# A nanobody against a NIPSNAP family protein: trials across the loops

## The two chains and the site

The target is a NIPSNAP family protein from Oricola, and the chain modelled here may be only one domain of it.

Target sequence: MLYEMRVYEHVEGCADKVRQRFIEEVVPRLPGHGIELLGVFTDADSGMLTYLTRYEDEEARDKAWASFGGDEGWKAAKAASEANGPLIAKQHKTVLKPLVPGLPNS

The binder is a nanobody of 123 residues.

Starting nanobody sequence: QVQLVESGGGLVQAGGSLRLSCTASGRPFIALVTAWFRQAPGKERDRVSAIYSADGYTWYHDSVKGRFTISRDNAKNTVYLQMNSLKPEDTAVYYCAALVMILGPRPTYGRYWGQGTQVTVSS

Predicted starting complex, target first:
């Protein structure tokens, strides 16, 4: 199993828009692309969106995100929300190894 | 399944007020976001307002800001749209829509719509 944490550095003033788009347009689409969502959070101080996903392996992760990136509904939602510029300045991706068996992620 | 039922529509004179209700029922769920949409004859369906469950964040279309207020009563599984200072251009069928997480060991997601309620604002 491969686990990944992603953190979105939002463009100044866009934290709410990033969160809202993620909840409405990303979360419900993830299962259909083989992306298992383990948790979604905001940093209590910075407001940066942080979420955890799980995959069979690295190939499965790469295929799943390629599939998501090709989703026409997502592409339309992204284009509409970014009509006045991007919402996310930078993404940080960290591959994780689980340490405690028997949690919901097992 | 989850069901959404709107109520509170009707005929009102310009400058008047109405309160719409959207009550959710069915299998156990958590609403992630609930929104009101409206569709006037010959027009596309437009998003009017939304409320997010986790933090209570509210969004309003510019045409209704300052006149409409969305709120939620968790105990009643009901979202309200208080519509004040109504104008003839607010005349439309108003629809409640929700994105929900269906509770279970592996949560799933669903989008649900009500049947709509007519709001008519006379001049």
């Amino acid at each position: 199993m491969l686990y990944e944490m992603r953190v979105y550095e939002h463009v100044e003033g866009c934290a709410d828009k990033v969160r809202q788009r993620f909840i409405e347009e990303v979360v419900p689409r993830l299962p259909g692309h083989g992306i298992e969502l383990l948790g979604v959070f905001t940093d209590a101080d910075s407001g940066m969106l942080t979420y955890l996903t799980r995959y069979e392996d690295e190939e499965a992760r790469d295929k799943a995100w390629a599939s998501f990136g090709g989703d026409e509904g997502w592409k339309a939602a992204k284009a509409a929300s970014e009509a006045n510029g991007p919402l996310i300045a930078k993404q940080h991706k960290t591959v994780l190894k689980p340490l405690v068996p028997g949690l919901p992620n097992s | 399944q989850v069901q959404l039922v709107e109520s509170g529509g009707g005929l009102v004179q310009a400058g008047g007020s109405l309160r719409l209700s959207c009550t959710a029922s069915g299998r156990p769920f958590i609403a992630l976001v609930t929104a009101w949409f409206r569709q006037a004859p010959g027009k596309e369906r437009d998003r009017v307002s939304a409320i997010y469950s986790a933090d209570g964040y509210t969004w309003y279309h510019d045409s209704v800001k300052g006149r409409f207020t969305i709120s939620r009563d968790n105990a009643k599984n009901t979202v309200y749209l208080q519509m004040n200072s109504l104008k003839p251009e607010d005349t439309a069928v108003y629809y409640c829509a929700a994105l929900v997480m269906i509770l279970g060991p592996r949560p799933t997601y669903g989008r649900y719509w009500g049947q709509g309620t007519q709001v008519t604002v006379s001049s």

Both chains are numbered sequentially from their first residue, so the nanobody positions do not follow an antibody numbering scheme. Nothing here was measured in a laboratory: the structures are computed, and each effect was called from a prediction model's score for the interface.

The site is a helical stretch of the target running from Asp16 to Gly32. It offers charged and polar residues (Asp16, Arg19, Gln20, Glu24) and a greasier portion (Ile23, Val27, Pro28, Pro31).

In the starting model, the nanobody met this surface with all three loops and one framework residue. In CDR1, Val33 lay against the target's Glu24. Framework Arg47 formed a salt bridge with that same glutamate. In CDR2, Tyr52 covered the target's Gln20 and Ile23 and hydrogen-bonded to Glu24, Asp55 formed a salt bridge with Arg19, and Tyr57 rested on Asp16. In CDR3, Leu99 touched Ile23 and Pro28, Tyr109 covered Val27, Pro28 and Pro31, and the side chain of Arg111 hydrogen-bonded to the backbone of Glu24, although it sat near the target's Arg29, which is also positive.

Each trial changed two residues of the best design so far, the baseline. A variant predicted to be better became the new baseline; otherwise the baseline stayed.

## CDR2 and CDR3 against the helical site

Trial 1 placed glutamate in place of Asp55 and arginine in place of Leu99. The paired substitution was predicted to reduce affinity for the target by a large margin, and the baseline was kept. Asp55 had held the target's Arg19, and Leu99 had rested on Ile23 and Pro28. The model reached no reliable arrangement for the variant, so its new contacts cannot be read. A likely factor is the arginine, which put a charge where a greasy side chain had met greasy residues.

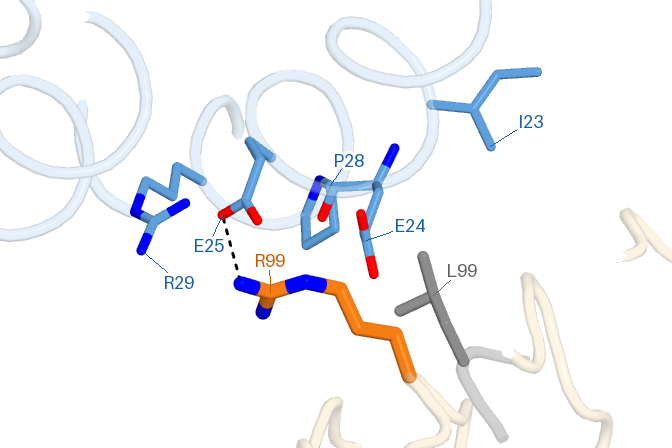
Arginine (orange) in place of Leu99 (gray), with the target's Ile23, Glu24, Glu25, Pro28 and Arg29 in blue. Only one of the repeated predictions is pictured each time, with dashes for its possible hydrogen bonds; some don't hold up in repeat predictions, and the text doesn't count them.

Trial 2 placed tryptophan in place of Tyr57 and aspartate in place of Tyr109. Predicted affinity showed a large decline from the baseline, which did not change. Tyr57 had lain against the target's Asp16, and Tyr109 had covered Val27, Pro28 and Pro31. Again the modelled complex was too uncertain to interpret. The aspartate probably hurt, since it exchanged a broad aromatic ring for a small charged group at a mostly hydrophobic patch.

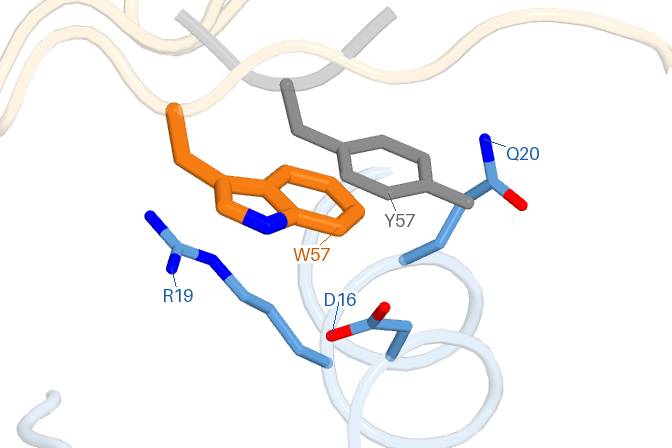
Tryptophan in place of Tyr57, with the target's Asp16, Arg19 and Gln20.

Trial 3 placed histidine in place of Tyr57 and lysine in place of Arg111. With both changes, the complex was predicted to form far less readily, and the baseline stood. Tyr57 had rested on the target's Asp16, while Arg111 had bonded to the backbone of Glu24. No trustworthy pose emerged to show what replaced those contacts. Histidine's smaller ring may have covered less of the target, but the lysine could equally have contributed.

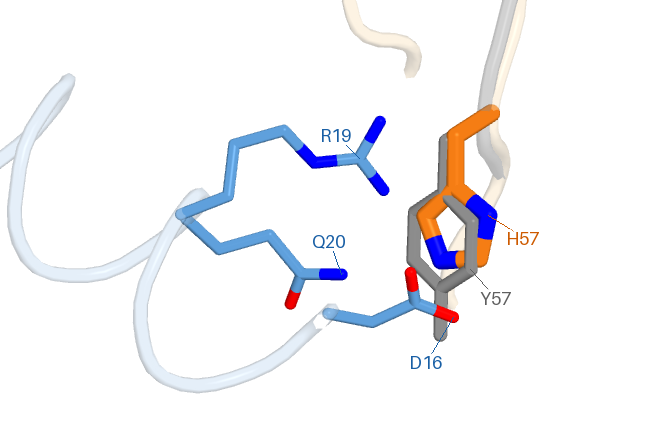
Histidine in place of Tyr57, laid onto the earlier design's pose, with the target's Asp16, Arg19 and Gln20.

Trial 4 placed tryptophan in place of Tyr57 and tryptophan in place of Arg111. Set against the baseline, this variant was predicted to be a stronger binder of the target, and it became the new baseline. Trp57 kept the contact with the target's Asp16 and added Arg19. Trp111 lay against Glu24, giving up arginine's hydrogen bond there but also its position near Arg29. The larger aromatic surfaces plausibly helped, though the pair was tested together and the gain cannot be divided.

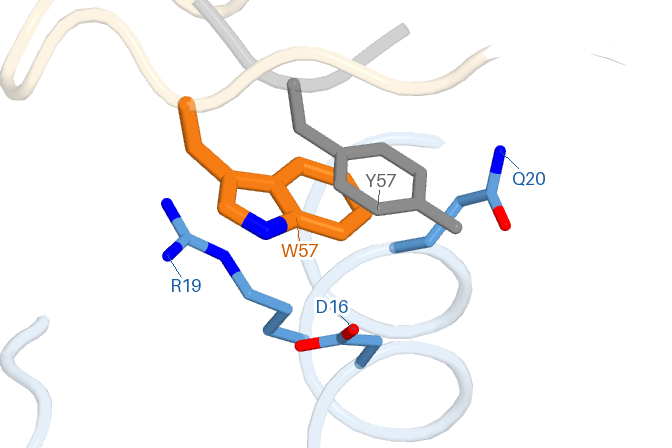
Tryptophan in place of Tyr57, with the target's Asp16, Arg19 and Gln20.

Trial 5 placed arginine in place of Trp57 and leucine in place of Trp111. The variant's engagement with the target likely faded, with a large predicted loss, and the baseline was retained. Trp57 had covered the target's Asp16 and Arg19, and Trp111 had lain against Glu24. The variant's own contacts could not be established. Both replacements removed an aromatic ring system, which is the simplest candidate for the loss.

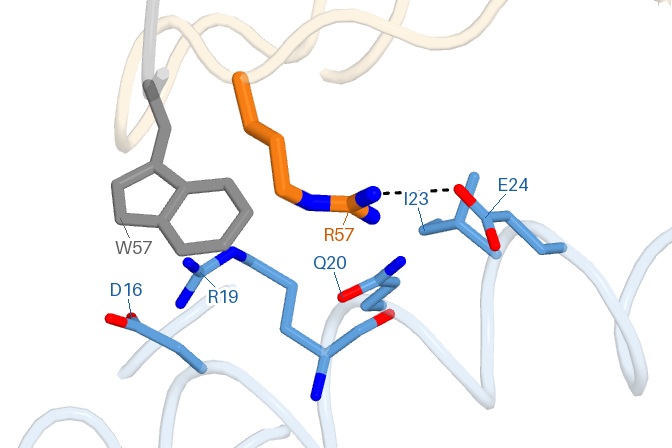
Arginine in place of Trp57, with the target's Asp16, Arg19, Gln20, Ile23 and Glu24.

Trial 6 placed arginine in place of Tyr52 and proline in place of Asp55. The combination was predicted to reduce affinity for the target greatly, leaving the baseline as it was. Tyr52 had covered the target's Gln20, Ile23 and Glu24 and hydrogen-bonded to Glu24; Asp55 had paired with Arg19. The model offered no dependable view of the variant. Proline cannot form a salt bridge, so the loss of that charge pair is a probable part of the cost.

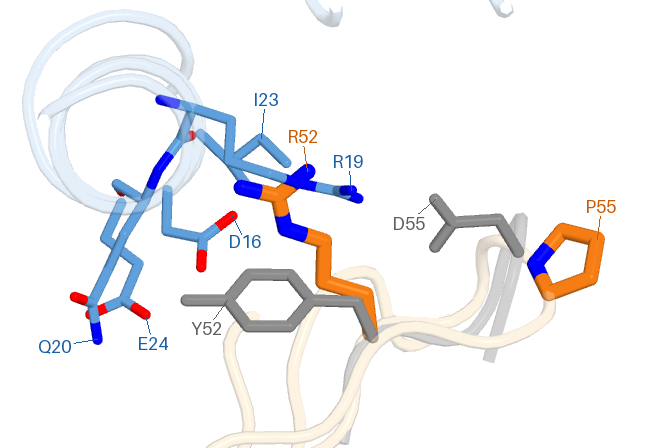
Arginine in place of Tyr52 and proline in place of Asp55, laid onto the earlier design's pose, with the target's Asp16, Arg19, Gln20, Ile23 and Glu24.

## The CDR3 loop and its partners in CDR2

Trial 7 placed leucine in place of Val100 and arginine in place of Met101. Predicted affinity showed an improvement over the baseline, and both changes were carried forward. Neither position had a lasting contact with the target before or after. The contacts therefore do not explain the gain, and nothing separates the two contributions.

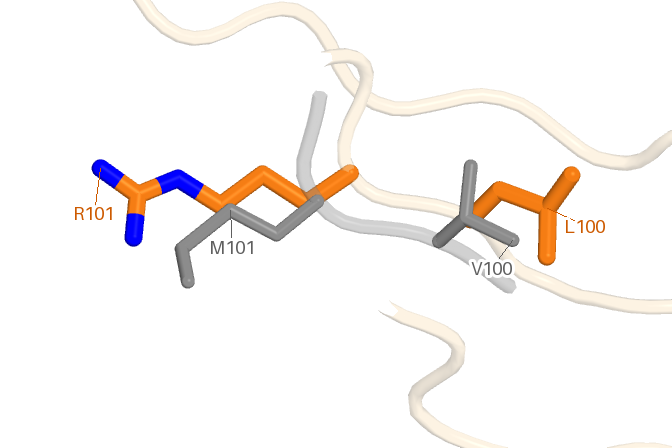
Leucine in place of Val100 and arginine in place of Met101, with no target residue close enough to be drawn.

Trial 8 placed asparagine in place of Asp55 and glutamate in place of Leu99. With these two changes, the complex was predicted to form far less readily, and the baseline was unchanged. Asp55 had formed its salt bridge with the target's Arg19, and Leu99 had touched Glu24 and Pro28. The variant's pose was too doubtful to describe. Asparagine is close to aspartate in size but uncharged, and the new glutamate would bring negative charge towards Glu24; either could have done harm.

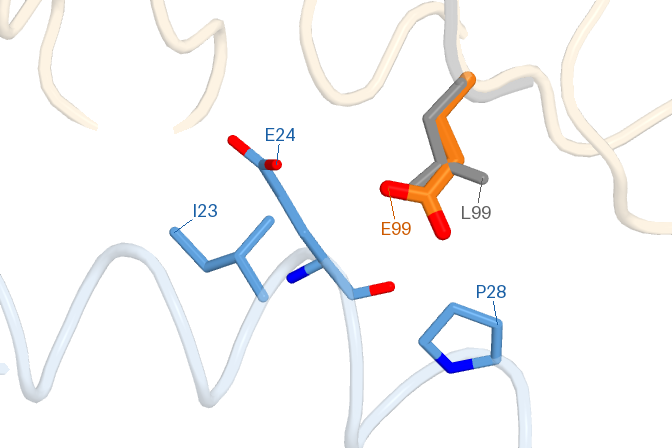
Glutamate in place of Leu99, laid onto the earlier design's pose, with the target's Ile23, Glu24 and Pro28.

Trial 9 placed proline in place of Thr108 and tyrosine in place of Trp111. Set against the baseline, the variant was predicted to be a weaker binder of the target, and it was not adopted. Pro108 gained a contact with the target's Pro31, where Thr108 had had none. Tyr111 exchanged tryptophan's contact with Glu24 for a side-chain hydrogen bond to that residue's backbone and a contact with Pro28. The count of partners thus does not account for the decline; tyrosine's smaller aromatic surface may.

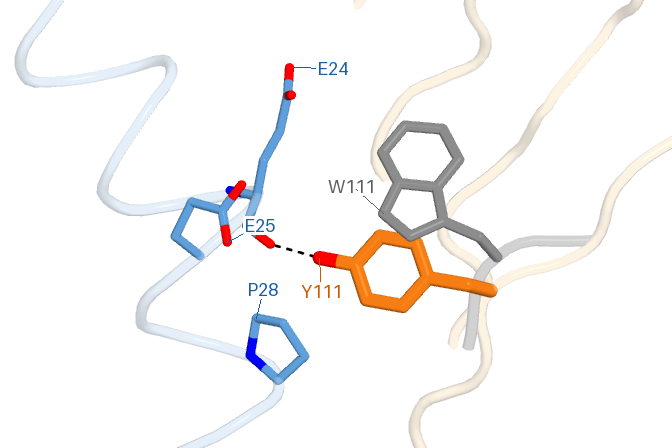
Tyrosine in place of Trp111, with the target's Glu24, Glu25 and Pro28.

Trial 10 placed tyrosine in place of Trp57 and arginine in place of Trp111, restoring the starting residues at both positions. The variant's engagement with the target likely faded, again by a large predicted margin, and the baseline held. The two tryptophans had covered the target's Asp16 and Arg19 and its Glu24, respectively. What the restored residues did is unclear, as the model was not confident of the complex. Reduced aromatic surface is a reasonable inference for the pair.

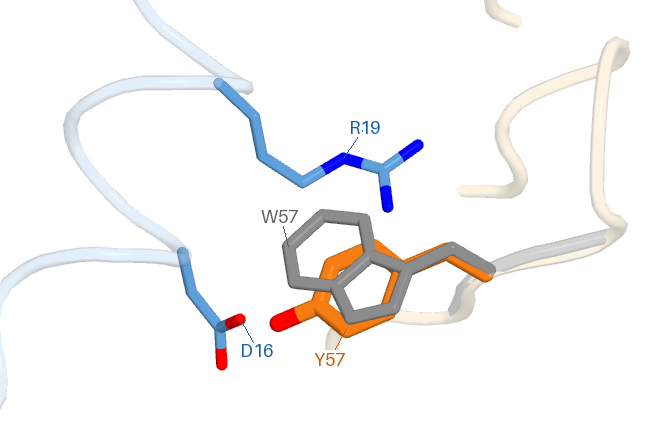
Tyrosine in place of Trp57, laid onto the earlier design's pose, with the target's Asp16 and Arg19.

## Leu32, Trp57 and Tyr109

Trial 11 placed arginine in place of Leu32 and aspartate in place of Tyr109. The pair was predicted to reduce affinity for the target by a wide margin, so the baseline remained. Leu32, in CDR1, had lain against the target's Ile23, and Tyr109 had covered Val27, Pro28 and Pro31. No replacement contacts could be assigned with confidence. Both substitutions brought charge to hydrophobic neighbours, a likely source of the penalty.

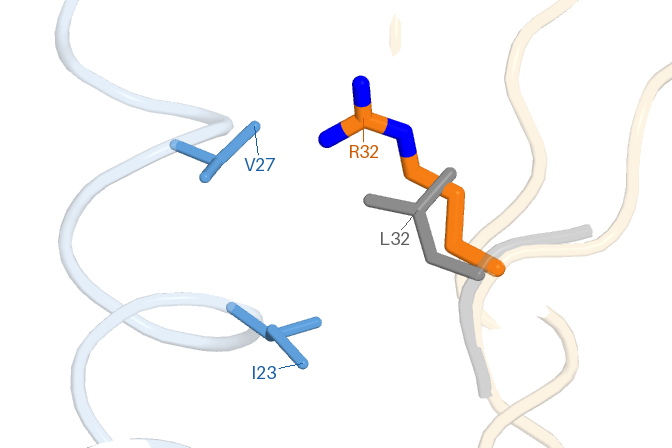
Arginine in place of Leu32, laid onto the earlier design's pose, with the target's Ile23 and Val27.

Trial 12 placed histidine in place of Trp57 and asparagine in place of Trp111. Predicted affinity showed a large decline from the baseline, which was kept. The contacts at stake were those of Trp57 with the target's Asp16 and Arg19 and of Trp111 with Glu24. The variant's geometry was not resolved reliably. Both new side chains are smaller, and asparagine is not aromatic, so lost coverage is again plausible.

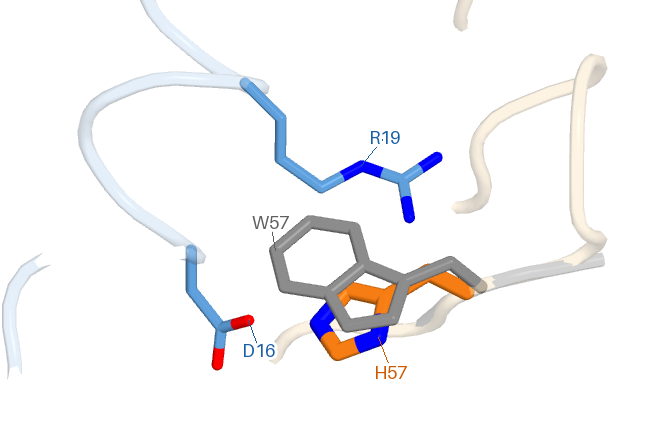
Histidine in place of Trp57, laid onto the earlier design's pose, with the target's Asp16 and Arg19.

Trial 13 placed serine in place of Leu32 and valine in place of Tyr109. With both in place, the complex was predicted to form far less readily, and the baseline stayed. Leu32 had touched the target's Ile23; Tyr109 had spanned Val27, Pro28 and Pro31. The new interface could not be read. Valine is hydrophobic but much smaller than tyrosine, which suggests that greasiness alone may not suffice at 109.

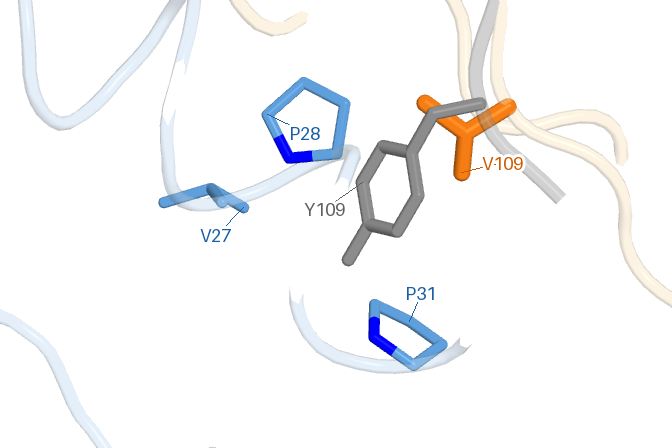
Valine in place of Tyr109, laid onto the earlier design's pose, with the target's Val27, Pro28 and Pro31.

## Loop residues away from the contacts

Trial 14 placed glutamine in place of Ala54 and phenylalanine in place of Ile102. Set against the baseline, this variant was predicted to be a stronger binder of the target, and it became the new baseline. Neither residue had a persistent target contact before or after the change. The reason is not visible in the contacts, and the pair leaves the credit undivided.

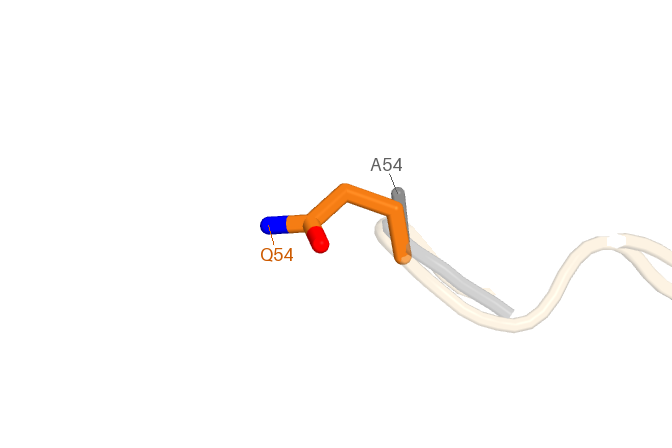
Glutamine in place of Ala54, with no target residue close enough to be drawn.

Trial 15 placed valine in place of Ala31 and glycine in place of Pro105. The variant's engagement with the target likely remained steady, with a prediction about level with the baseline, which was retained. Neither position met the target in either model. Elsewhere, Leu32 lost its contact with the target's Ile23 and Tyr52 its hydrogen bond to Gln20, yet the prediction hardly moved. Those two contacts may therefore matter less than their presence suggests.

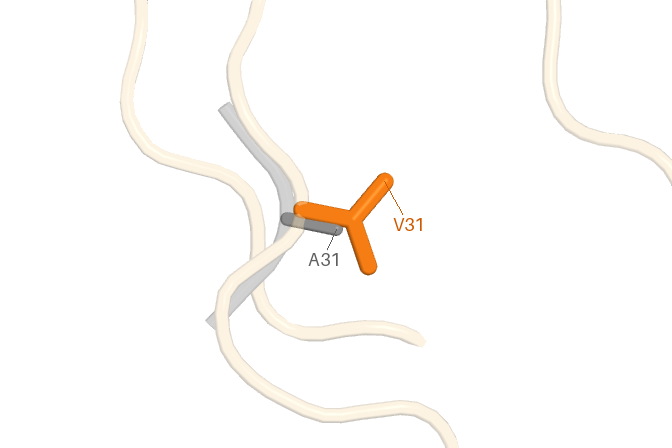
Valine in place of Ala31, with no target residue close enough to be drawn.

## Across all three loops

Trial 16 placed tyrosine in place of Asp55 and valine in place of Leu99. The pair was predicted to reduce affinity for the target substantially, and the baseline did not move. Tyr55 found no lasting partner, so the salt bridge to the target's Arg19 was gone, while Val99 kept leucine's contact with Pro28. Trp57 lost Asp16, Leu32 lost Ile23, and Val33 moved from Glu24 to Ile23. The Trp111 side chain gained a hydrogen bond to the backbone of Glu24, which did not compensate. The missing charge pair is the likeliest cause.

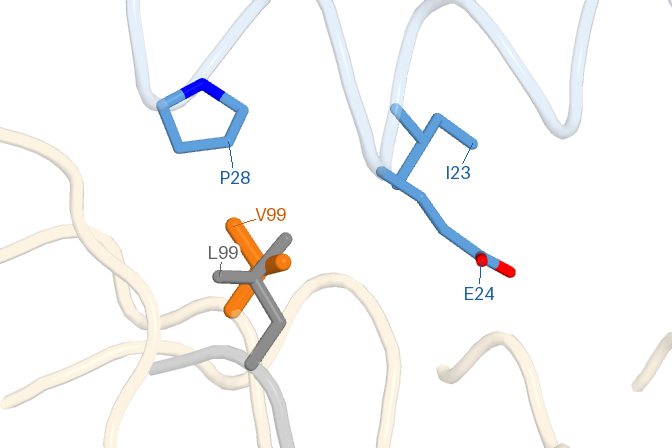
Valine in place of Leu99, with the target's Ile23, Glu24 and Pro28.

Trial 17 placed arginine in place of Val33 and isoleucine in place of Tyr109. Predicted affinity showed a large decline from the baseline, which stood. Val33 had lain against the target's Glu24, and Tyr109 against Val27, Pro28 and Pro31. The variant's contacts remained unknown for want of a credible pose. Isoleucine, though hydrophobic, lacks tyrosine's aromatic ring, and this may have contributed.

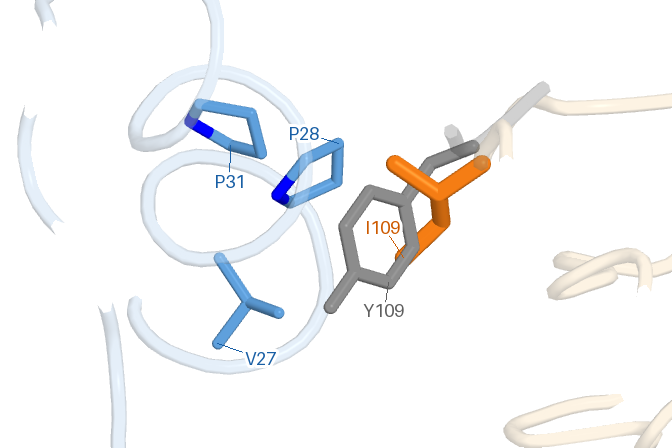
Isoleucine in place of Tyr109, laid onto the earlier design's pose, with the target's Val27, Pro28 and Pro31.

Trial 18 placed tyrosine in place of Trp57 and arginine in place of Trp111, the pair from trial 10 on a newer baseline. With them, the complex was predicted to form far less readily, and the baseline was kept. This time contacts could be read, in a somewhat shifted pose. Tyr57 still covered the target's Asp16 and Arg19 and added a hydrogen bond to Asp16. Arg111 hydrogen-bonded to the backbone of Glu24 and paired with Glu25, but sat near the positive Arg29. Tyr52 lost its bond to Gln20. Repulsion from Arg29 may have offset the new polar contacts.

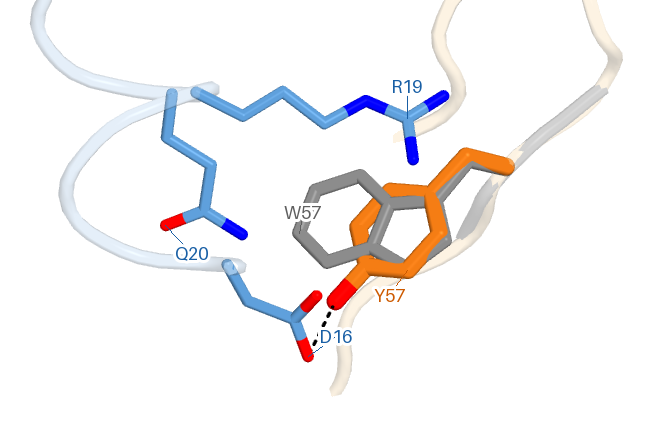
Tyrosine in place of Trp57, with the target's Asp16, Arg19 and Gln20.

Trial 19 placed lysine in place of Trp57 and valine in place of Arg106. Set against the baseline, the variant was predicted to be a much weaker binder of the target, and the baseline was retained. The nanobody adopted a different pose, in which Lys57 formed a salt bridge with the target's Asp71 instead of covering Asp16 and Arg19. Val106 lost arginine's contact with Pro31. Lysine's positive charge would suit Asp71 better than Arg19, which may have favored the move.

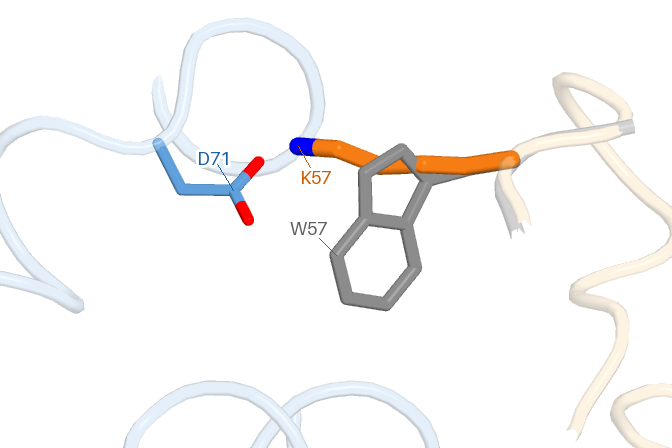
Lysine in place of Trp57, the old binder laid onto the new pose, with the target's Asp71.

## The best design

The best design was the baseline set in trial 14. It carried tryptophan at 57 and 111, leucine at 100, arginine at 101, glutamine at 54 and phenylalanine at 102, and was predicted to bind far better than the starting nanobody, with a confidently modelled interface.

Final nanobody sequence: QVQLVESGGGLVQAGGSLRLSCTASGRPFIALVTAWFRQAPGKERDRVSAIYSQDGWTWYHDSVKGRFTISRDNAKNTVYLQMNSLKPEDTAVYYCAALLRFLGPRPTYGWYWGQGTQVTVSS

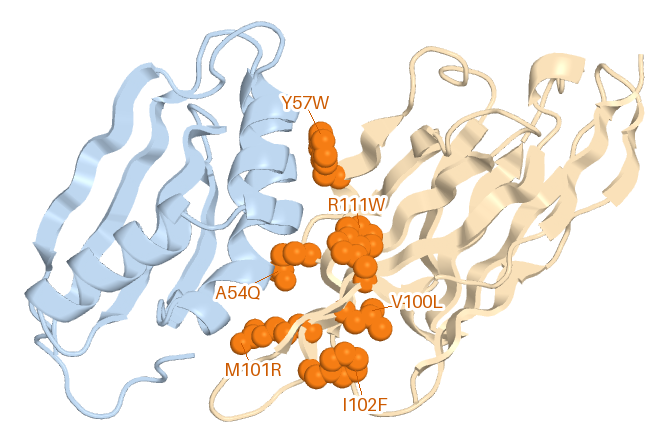
The whole final complex, with the target in pale blue, the binder in pale orange, and the side chains that differ from the start as orange spheres.

## What this target wants from a binder

The predictions favor a negative charge at position 55 to meet the target's Arg19. Glutamate, proline, asparagine and tyrosine there all coincided with large losses. Glutamate's failure hints that aspartate's shorter length also matters, but every one of these changes had a partner.

Positions 57 and 111 favor tryptophan, over Asp16 and Arg19 and against Glu24, respectively. Smaller or non-aromatic replacements accompanied declines, and positively charged residues at 57 fared badly despite the nearby Asp16. How much each tryptophan contributes remains open, because the two arrived together.

Position 109 favors tyrosine over Val27, Pro28 and Pro31. Aspartate, valine and isoleucine all appeared in much weaker predicted variants, so both charge and the loss of the ring look unwise. Leu99 beside Pro28 is best left uncharged; valine kept that contact, but its own effect is hidden by the simultaneous loss of Asp55.

The evidence is thinner for Tyr52, Leu32, Val33 and Arg106, whose replacements were few and always paired with another change. Keeping them is the cautious choice, as it is for Arg47, which pairs with Glu24 and was never varied. Finally, residues that do not touch the target still deserve attention: changes at 100 with 101, and at 54 with 102, improved the prediction for reasons the contacts do not reveal.